# Side-chain swaps in a minibinder against a Fulvivirga DUF2283 protein

A phenylalanine on a strand of the target stood out at this site, with leucines and isoleucines nearby and several aspartates around them. The target was a DUF2283 domain-containing protein from Fulvivirga, possibly a single domain of it, and the binder was a helical minibinder of 94 residues. All structures and binding outcomes here were computed, and none came from an assay.

Target sequence: MISLTDFQVLPFDKKCDFITVFADYILYREEAGTKHYLYLMKDYFVEVNYSPAEGKVLGIHAFKNIRLADAYLDHIDISDLYY

Starting binder: MAKEMSDEEAYELFQSILREAFEEEGLDPDDPTLEDYRKVIKELSDVRFYALFLLFKQGLAKGDPRFNLSPEVKQFLVERYLELFGVDASELLN

In silico complex, binder last:
């Protein structure tokens, strides 16, 4: 499995290839007309930012800091787990 | 990047994360005890735990009974989630 550091320096088309082959899709969220897809690698996340209006990927960002993925639970109600 | 996840794919990923975690701890993934669950939920990396938690909540929201874990295992998941997200420990230590 490619490391976070090695993934981050890949050119765009190689990032797409590695996501397609190795990553597991988890879920997406939508904000301000942009769709953000979250994928799981071995020990880091990859987020793909997609613009439906432009019909293209705006960016691909890999990270280990789970605080950067806080927004994904805003789309899932966890209140039923507190009791 | 238009990869849709089926309910079966979601459950398979959830199980894969847990199975790998049990195996890494030298535990039997086919017959885990409650203590085995507690250990792996505590020892998962933050990334793999958060992935596990997202899959768990998504499966429950879809009404998939395979994600309706025992109350004790659910509590272990919630406890670790709250440690990571519920209170910013760095603010309490500063």
């Amino acid at each position: 499995m490619i490391s976070l550091t090695d993934f981050q320096v890949l050119p765009f088309d190689k990032k797409c290839d590695f996501i397609t082959v190795f990553a597991d899709y988890i879920l997406y969220r939508e904000e301000a007309g942009t769709k953000h897809y979250l994928y799981l690698m071995k020990d880091y996340f990859v987020e793909v930012n997609y613009s439906p209006a432009e019909g293209k990927v705006l960016g691909i960002h890999a990270f280990k800091n789970i605080r950067l993925a806080d927004a994904y639970l805003d789309h899932i109600d966890i209140s039923d787990l507190y009791y | 990047m238009a990869k849709e996840m089926s309910d079966e794919e979601a459950y398979e990923l959830f199980q894969s994360i847990l199975r790998e975690a049990f195996e890494e701890e030298g535990l039997d993934p086919d017959d885990p005890t409650l203590e085995d669950y507690r250990k792996v939920i505590k020892e998962l990396s933050d990334v793999r735990f958060y992935a596990l938690f997202l899959l768990f909540k998504q499966g429950l929201a879809k009404g998939d009974p395979r994600f309706n874990l025992s109350p004790e295992v659910k509590q272990f998941l919630v406890e670790r989630y709250l440690e990571l997200f519920g209170v910013d420990a760095s603010e309490l230590l500063n």

Each mutant was made from the template, meaning the best design up to that point, and compared with it.

## D88R

The D88R swap left the modelled interaction about the same and was not kept. Binder Asp88, in a loop, had no stable partner. Arginine reached target Asp70, and binder Gln58 picked up target Leu27, but the arginine formed no salt bridge despite its suitable charge.

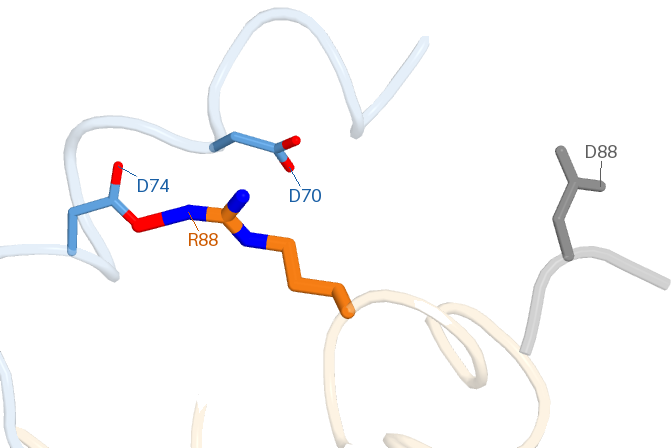
D88R near target Asp70 and Asp74, with the old side chain overlaid in gray, the new one in orange and target residues in blue. The close-ups each come from a single predicted structure, whose polar contacts are dashed; the text follows the consensus of the predictions, so the two can differ.

## K3P/S45E/A51E/F85K

This mutant, K3P/S45E/A51E/F85K, was far inferior by the score. Binder Pro3 only grazed target Tyr25, and binder Glu45 lost the serine's hydrogen bond to target Asp43. Binder Glu51 put a charge against target Leu40 and Phe45, while binder Lys85 traded packing on target Ile66 and Arg67 for a salt bridge to Asp74. Any of these could have contributed.

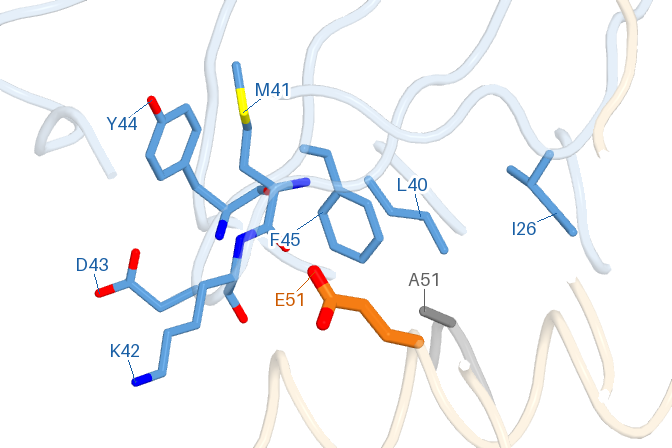
A51E among target Leu40, Asp43 and Phe45.

## A51E

On its own, A51E was computed to be highly unfavorable. Binder Ala51, in helix 3, had rested against target Leu40 and Phe45, and with glutamate the binder could not be placed reliably. A spot suited to a methyl group probably had neither the room nor the polar partners for a carboxylate.

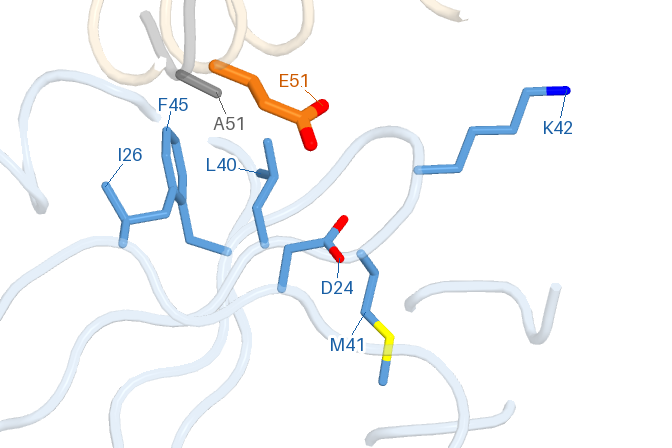
A51E with target Ile26, Leu40 and Phe45.

## Y50W/K57E

With Y50W/K57E, both in helix 3, the modelled interaction got much weaker. Binder Trp50 still touched target Phe45, Ile66, Ala69 and Leu73 but lost the tyrosine's hydrogen bond to the Ala69 backbone. Binder Lys57 had lain along target Ile76, Ile78 and Leu81, bonding to the Asp77 backbone and pairing with Asp80; glutamate touched only target Leu73. Ring bulk and charge repulsion were both plausible causes.

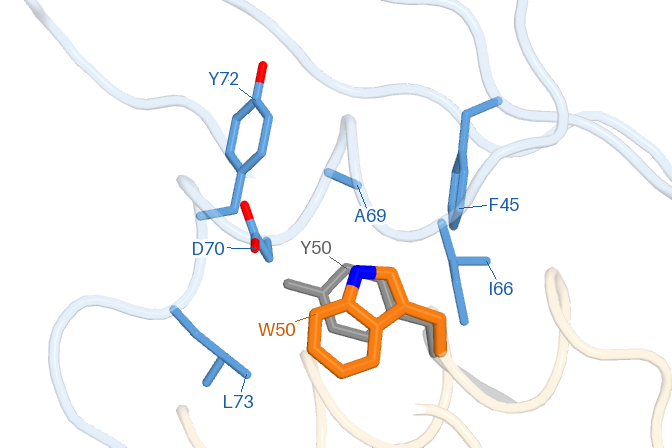
Y50W beside target Phe45, Ile66, Ala69 and Leu73.

## R48D

R48D was far inferior to the template by the score. Binder Arg48, in helix 3, had hydrogen-bonded to the backbone of target Met41 and Lys42, whereas aspartate hardly reached Lys42. The salt bridges from binder Glu20 and Glu24 to that lysine also vanished. A new negative charge near target Asp43 may have unsettled this edge.

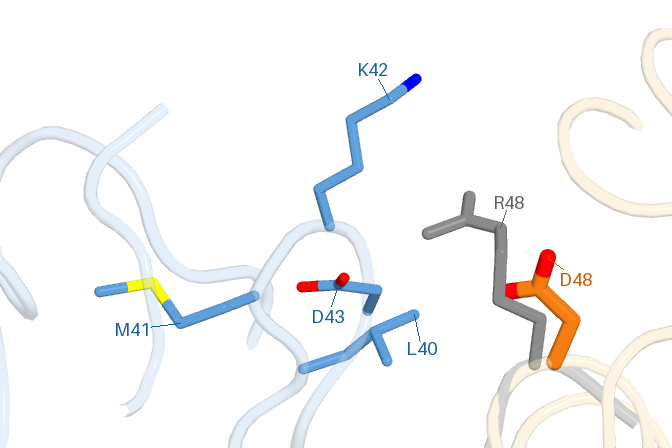
R48D next to target Met41, Lys42 and Asp43.

## L54Q

The modelled interaction became much weaker with L54Q. Binder Leu54, in helix 3, had nestled among target Ile26, Tyr72 and Leu73. Glutamine touched target Leu27 instead, the binder shifted, and its Tyr50 lost target Ile66. An amide is costly to strip of water, which likely made it a poor match for this hydrophobic patch.

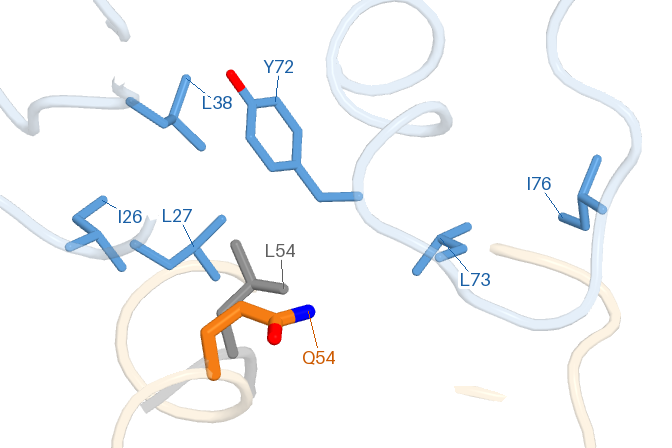
L54Q amid target Ile26, Leu27, Tyr72 and Leu73.

## A2P/K57V

A2P/K57V was computed to be favorable and became the template. In the binder's N-terminal loop, Ala2 had made no lasting contact, but proline lay against target Tyr37 and Tyr50, a common pairing of proline with aromatic rings. Binder Val57 retained target Ile76 and Ile78 while giving up the lysine's polar bonds. Those bonds were dispensable in this combination, though neither swap could be credited alone.

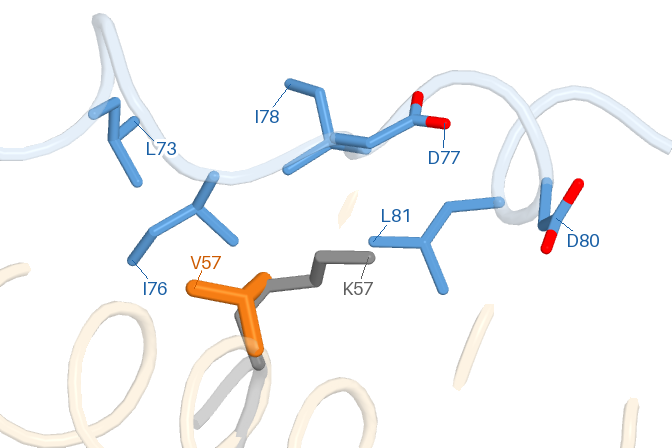
K57V near target Ile76, Asp77, Ile78 and Asp80.

## L84F

By the score, L84F was inferior to the new template. Binder Leu84, in helix 4, had touched target Ile66, and phenylalanine added packing and a backbone hydrogen bond with target Arg67. However, binder Phe85 lost target Ile66 and binder Leu54 lost target Leu27, so the larger ring may have gained its contacts at the expense of others.

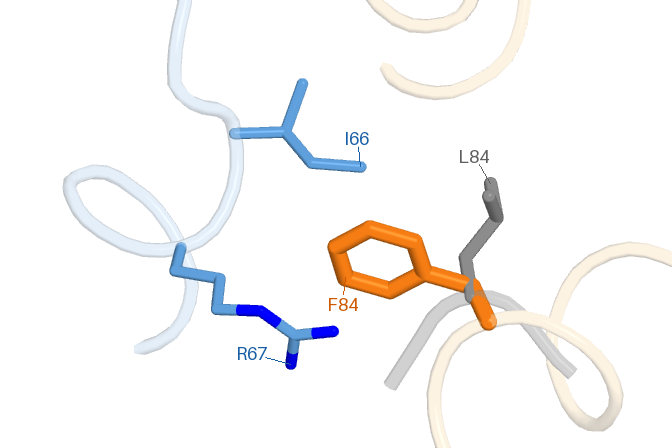
L84F beside target Ile66 and Arg67.

## Y50F/A51E

The pair Y50F/A51E was computed to be strongly unfavorable, and no reliable binding arrangement emerged. Binder Phe50 lacked the hydroxyl for bonding to the backbone of target Ala69. Since A51E had already been very damaging alone, this mutant said little about that hydroxyl's value.

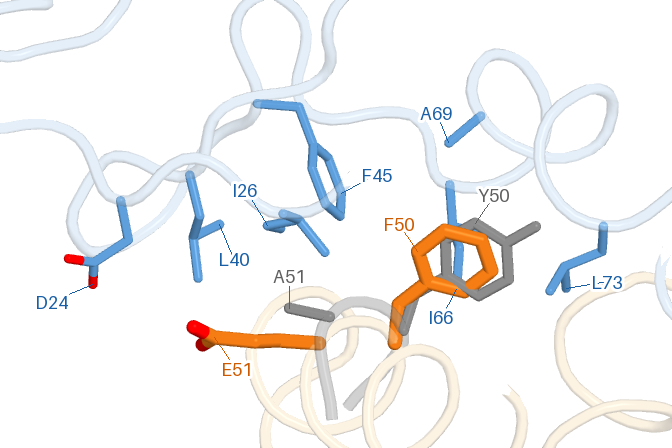
Y50F/A51E with target Leu40, Phe45, Ile66 and Ala69.

## V78A

V78A made the modelled interaction stronger and was carried forward. Binder Val78, in helix 4, had leaned on target Leu81 and Tyr82, while alanine had no regular partner. Elsewhere, binder Leu54 gained target Tyr72 and binder Val57 and Leu92 gained target Leu73, although other contacts lapsed. The smaller residue may have let the helices settle differently, but the contacts gave no clear explanation.

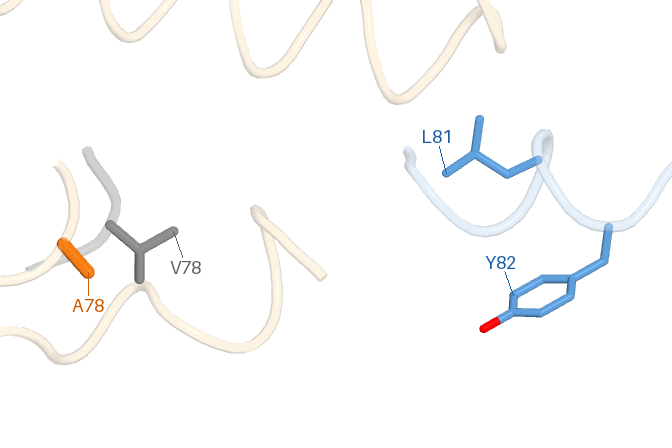
V78A near target Leu81 and Tyr82.

## L82K

L82K was level with the template by the score and was not adopted. Neither leucine nor lysine at this helix 4 position held on to the target, which probably explained why a charge was tolerated.

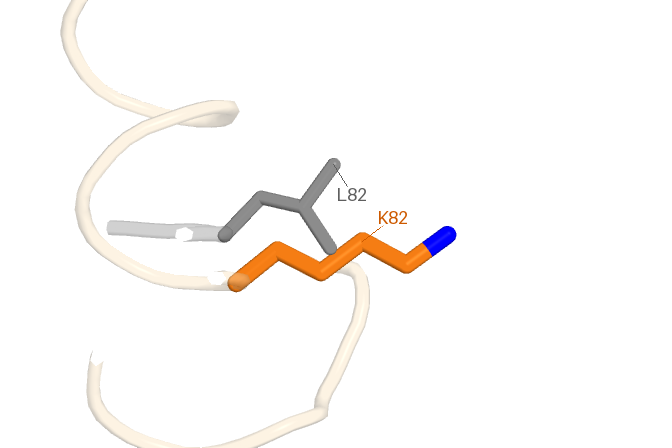
L82K, with no target residue close enough to be drawn.

## M5N/F85L

Together, M5N/F85L were computed to be about neutral, so the template stayed. Binder Met5 had lain on target Tyr25 and Ile26; asparagine stayed against Tyr25 and hydrogen-bonded to its backbone. Binder Leu85 lost the phenylalanine's packing on target Ile66 and Arg67, making only a backbone hydrogen bond with Arg67. A gain and a loss may have cancelled.

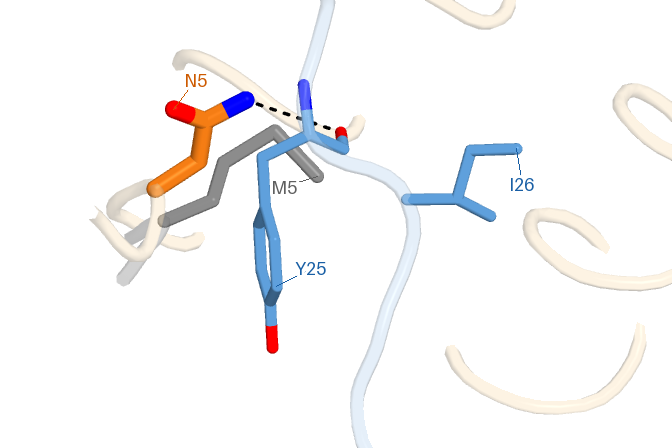
M5N alongside target Tyr25 and Ile26.

## M1F/K3G/Y50E/A51I

The modelled interaction got far weaker with M1F/K3G/Y50E/A51I, and the complex was too uncertain for contacts to be read. Binder Tyr50 and Ala51 had both covered target Phe45, so a charge at one and a branched side chain at the other were natural suspects. The two N-terminal swaps could not be excluded, as binder Lys3 had made a backbone hydrogen bond with target Tyr39.

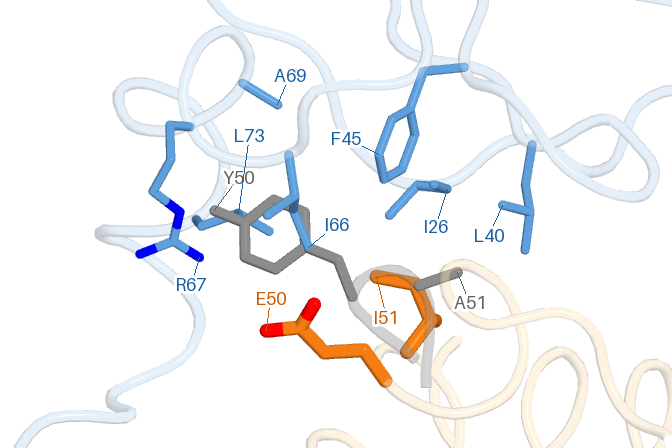
Y50E/A51I with target Leu40, Phe45, Ile66 and Ala69.

## F85L

Taken alone, F85L was far inferior by the score. Binder Phe85, in helix 4, had covered target Ile66 and Arg67, while leucine made no persistent contact, probably lacking the ring's reach and flat face. Because M5N/F85L had been neutral on the same template, M5N appeared to have offset this loss.

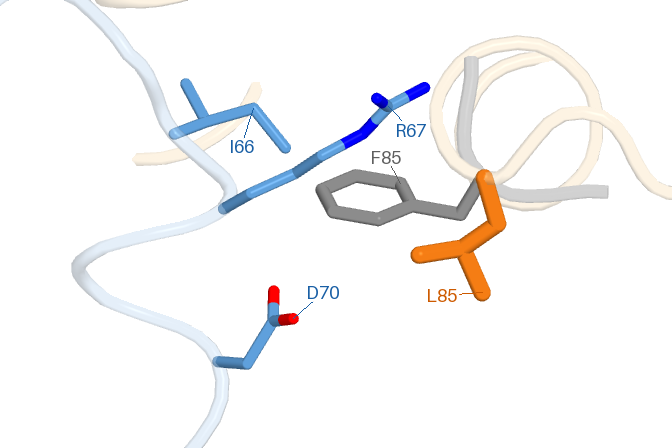
F85L near target Ile66, Arg67 and Asp70.

## M5N/Y50M/Q58H/Q75R

M5N/Y50M/Q58H/Q75R was superior by the score and became the template. Binder Asn5 again bonded to the backbone of target Tyr25. The flexible binder Met50 gave up the tyrosine's hydrogen bond but kept target Phe45, Ile66 and Ala69 and added Asp70, which also gained a hydrogen bond from binder Tyr81. Binder His58 extended the glutamine's contact with target Leu27 to Ile76, while binder Arg75 found no partner. The gain could not be assigned to any one swap.

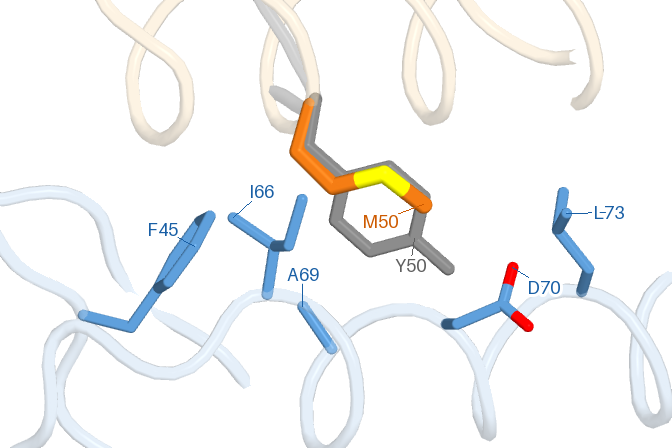
Y50M among target Phe45, Ile66, Ala69 and Asp70.

## R48Q

The modelled interaction was essentially unchanged by R48Q, which was not kept. Binder Arg48 had bonded to the backbone of target Lys42 while sitting near its positive charge. Glutamine scarcely touched the lysine, perhaps shedding a bond and a repulsion together. This suggested that the trouble with R48D lay more in adding aspartate than in removing arginine, although the templates differed.

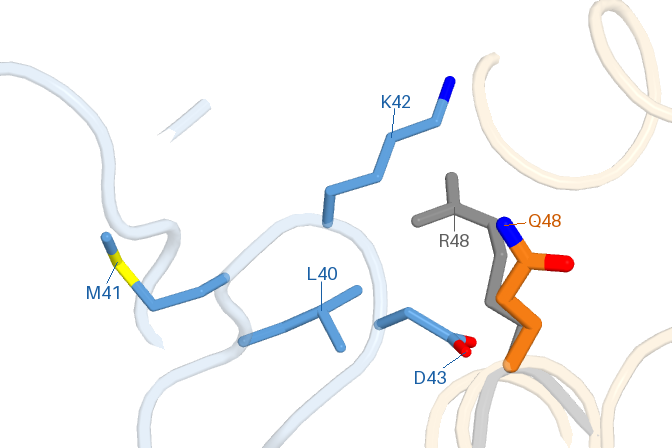
R48Q beside target Met41, Lys42 and Asp43.

## M50L

M50L was computed to be neither favorable nor unfavorable, and methionine stayed. Binder Leu50 met the same target residues, Phe45, Ile66, Ala69 and Asp70, so a medium-sized hydrophobic side chain seemed sufficient here.

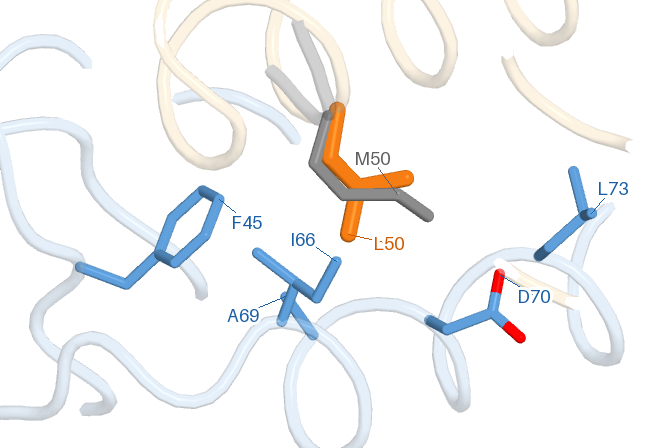
M50L with target Phe45, Ile66, Ala69 and Asp70.

## E4R/L13V/L54Q/Y81H

With E4R/L13V/L54Q/Y81H the modelled interaction got weaker. Binder Arg4 lost the glutamate's hydrogen bond to target Tyr37, while binder Val13 still touched target Asp24. Binder Gln54 bonded to the backbone of target Ala69 but let go of Ile26 and Tyr72. Binder His81 lost the tyrosine's hold on target Asp70 and Leu73. The result agreed with L54Q alone in direction, without isolating a cause.

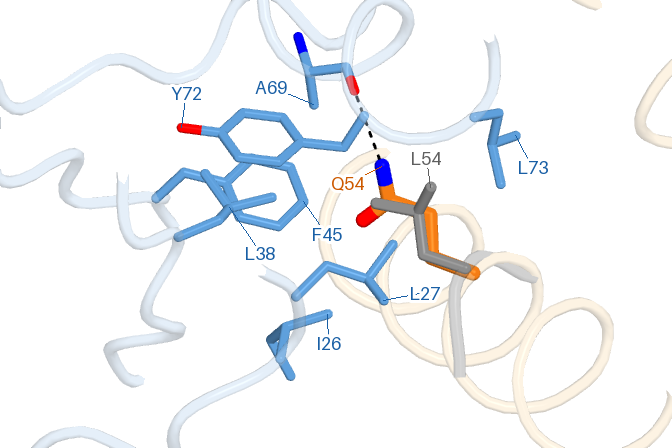
L54Q among target Ile26, Leu27, Ala69, Tyr72 and Leu73.

## M1P/E91K

M1P/E91K roughly tied with the template by the score and was not adopted. Binder Met1 had only brushed target Tyr37 and Tyr50, and proline brushed only the latter. Binder Glu91 had grazed target Leu81, and lysine had no stable contact. Both loop positions seemed too peripheral to matter much.

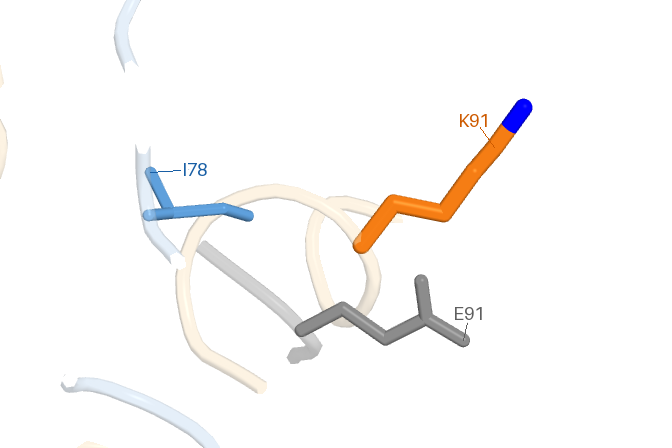
E91K near target Ile78.

## The best design: A2P/M5N/Y50M/K57V/Q58H/Q75R/V78A

The best design combined A2P/K57V, V78A and M5N/Y50M/Q58H/Q75R. It was far superior to the start by the score, and its interface was predicted with confidence.

Final binder: MPKENSDEEAYELFQSILREAFEEEGLDPDDPTLEDYRKVIKELSDVRFMALFLLFVHGLAKGDPRFNLSPEVKRFLAERYLELFGVDASELLN

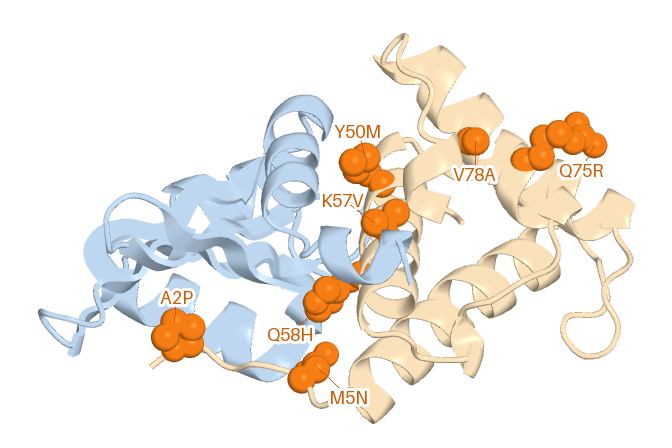
The final complex, with the target in pale blue, the binder in pale orange and side chains that differ from the start as orange spheres.

## What this target wanted from a binder

The predictions favored a hydrophobic face on binder helix 3: a small Ala51 against target Leu40 and Phe45, methionine or leucine at binder position 50 against target Phe45 and Ile66, and binder Leu54 among target Ile26, Tyr72 and Leu73. On helix 4 they favored the aromatic Phe85 over target Ile66 and Arg67, with leucine rather than phenylalanine at binder position 84 and alanine rather than valine at 78.

Binder Pro2 against the target's tyrosines, binder Asn5 at the backbone of target Tyr25, and binder Val57 and His58 by target Ile76 were favored as parts of combinations. The changes to avoid in the binder, by these predictions, were an acid at 48 or 51, a polar amide at 54, and loss of the ring at 85.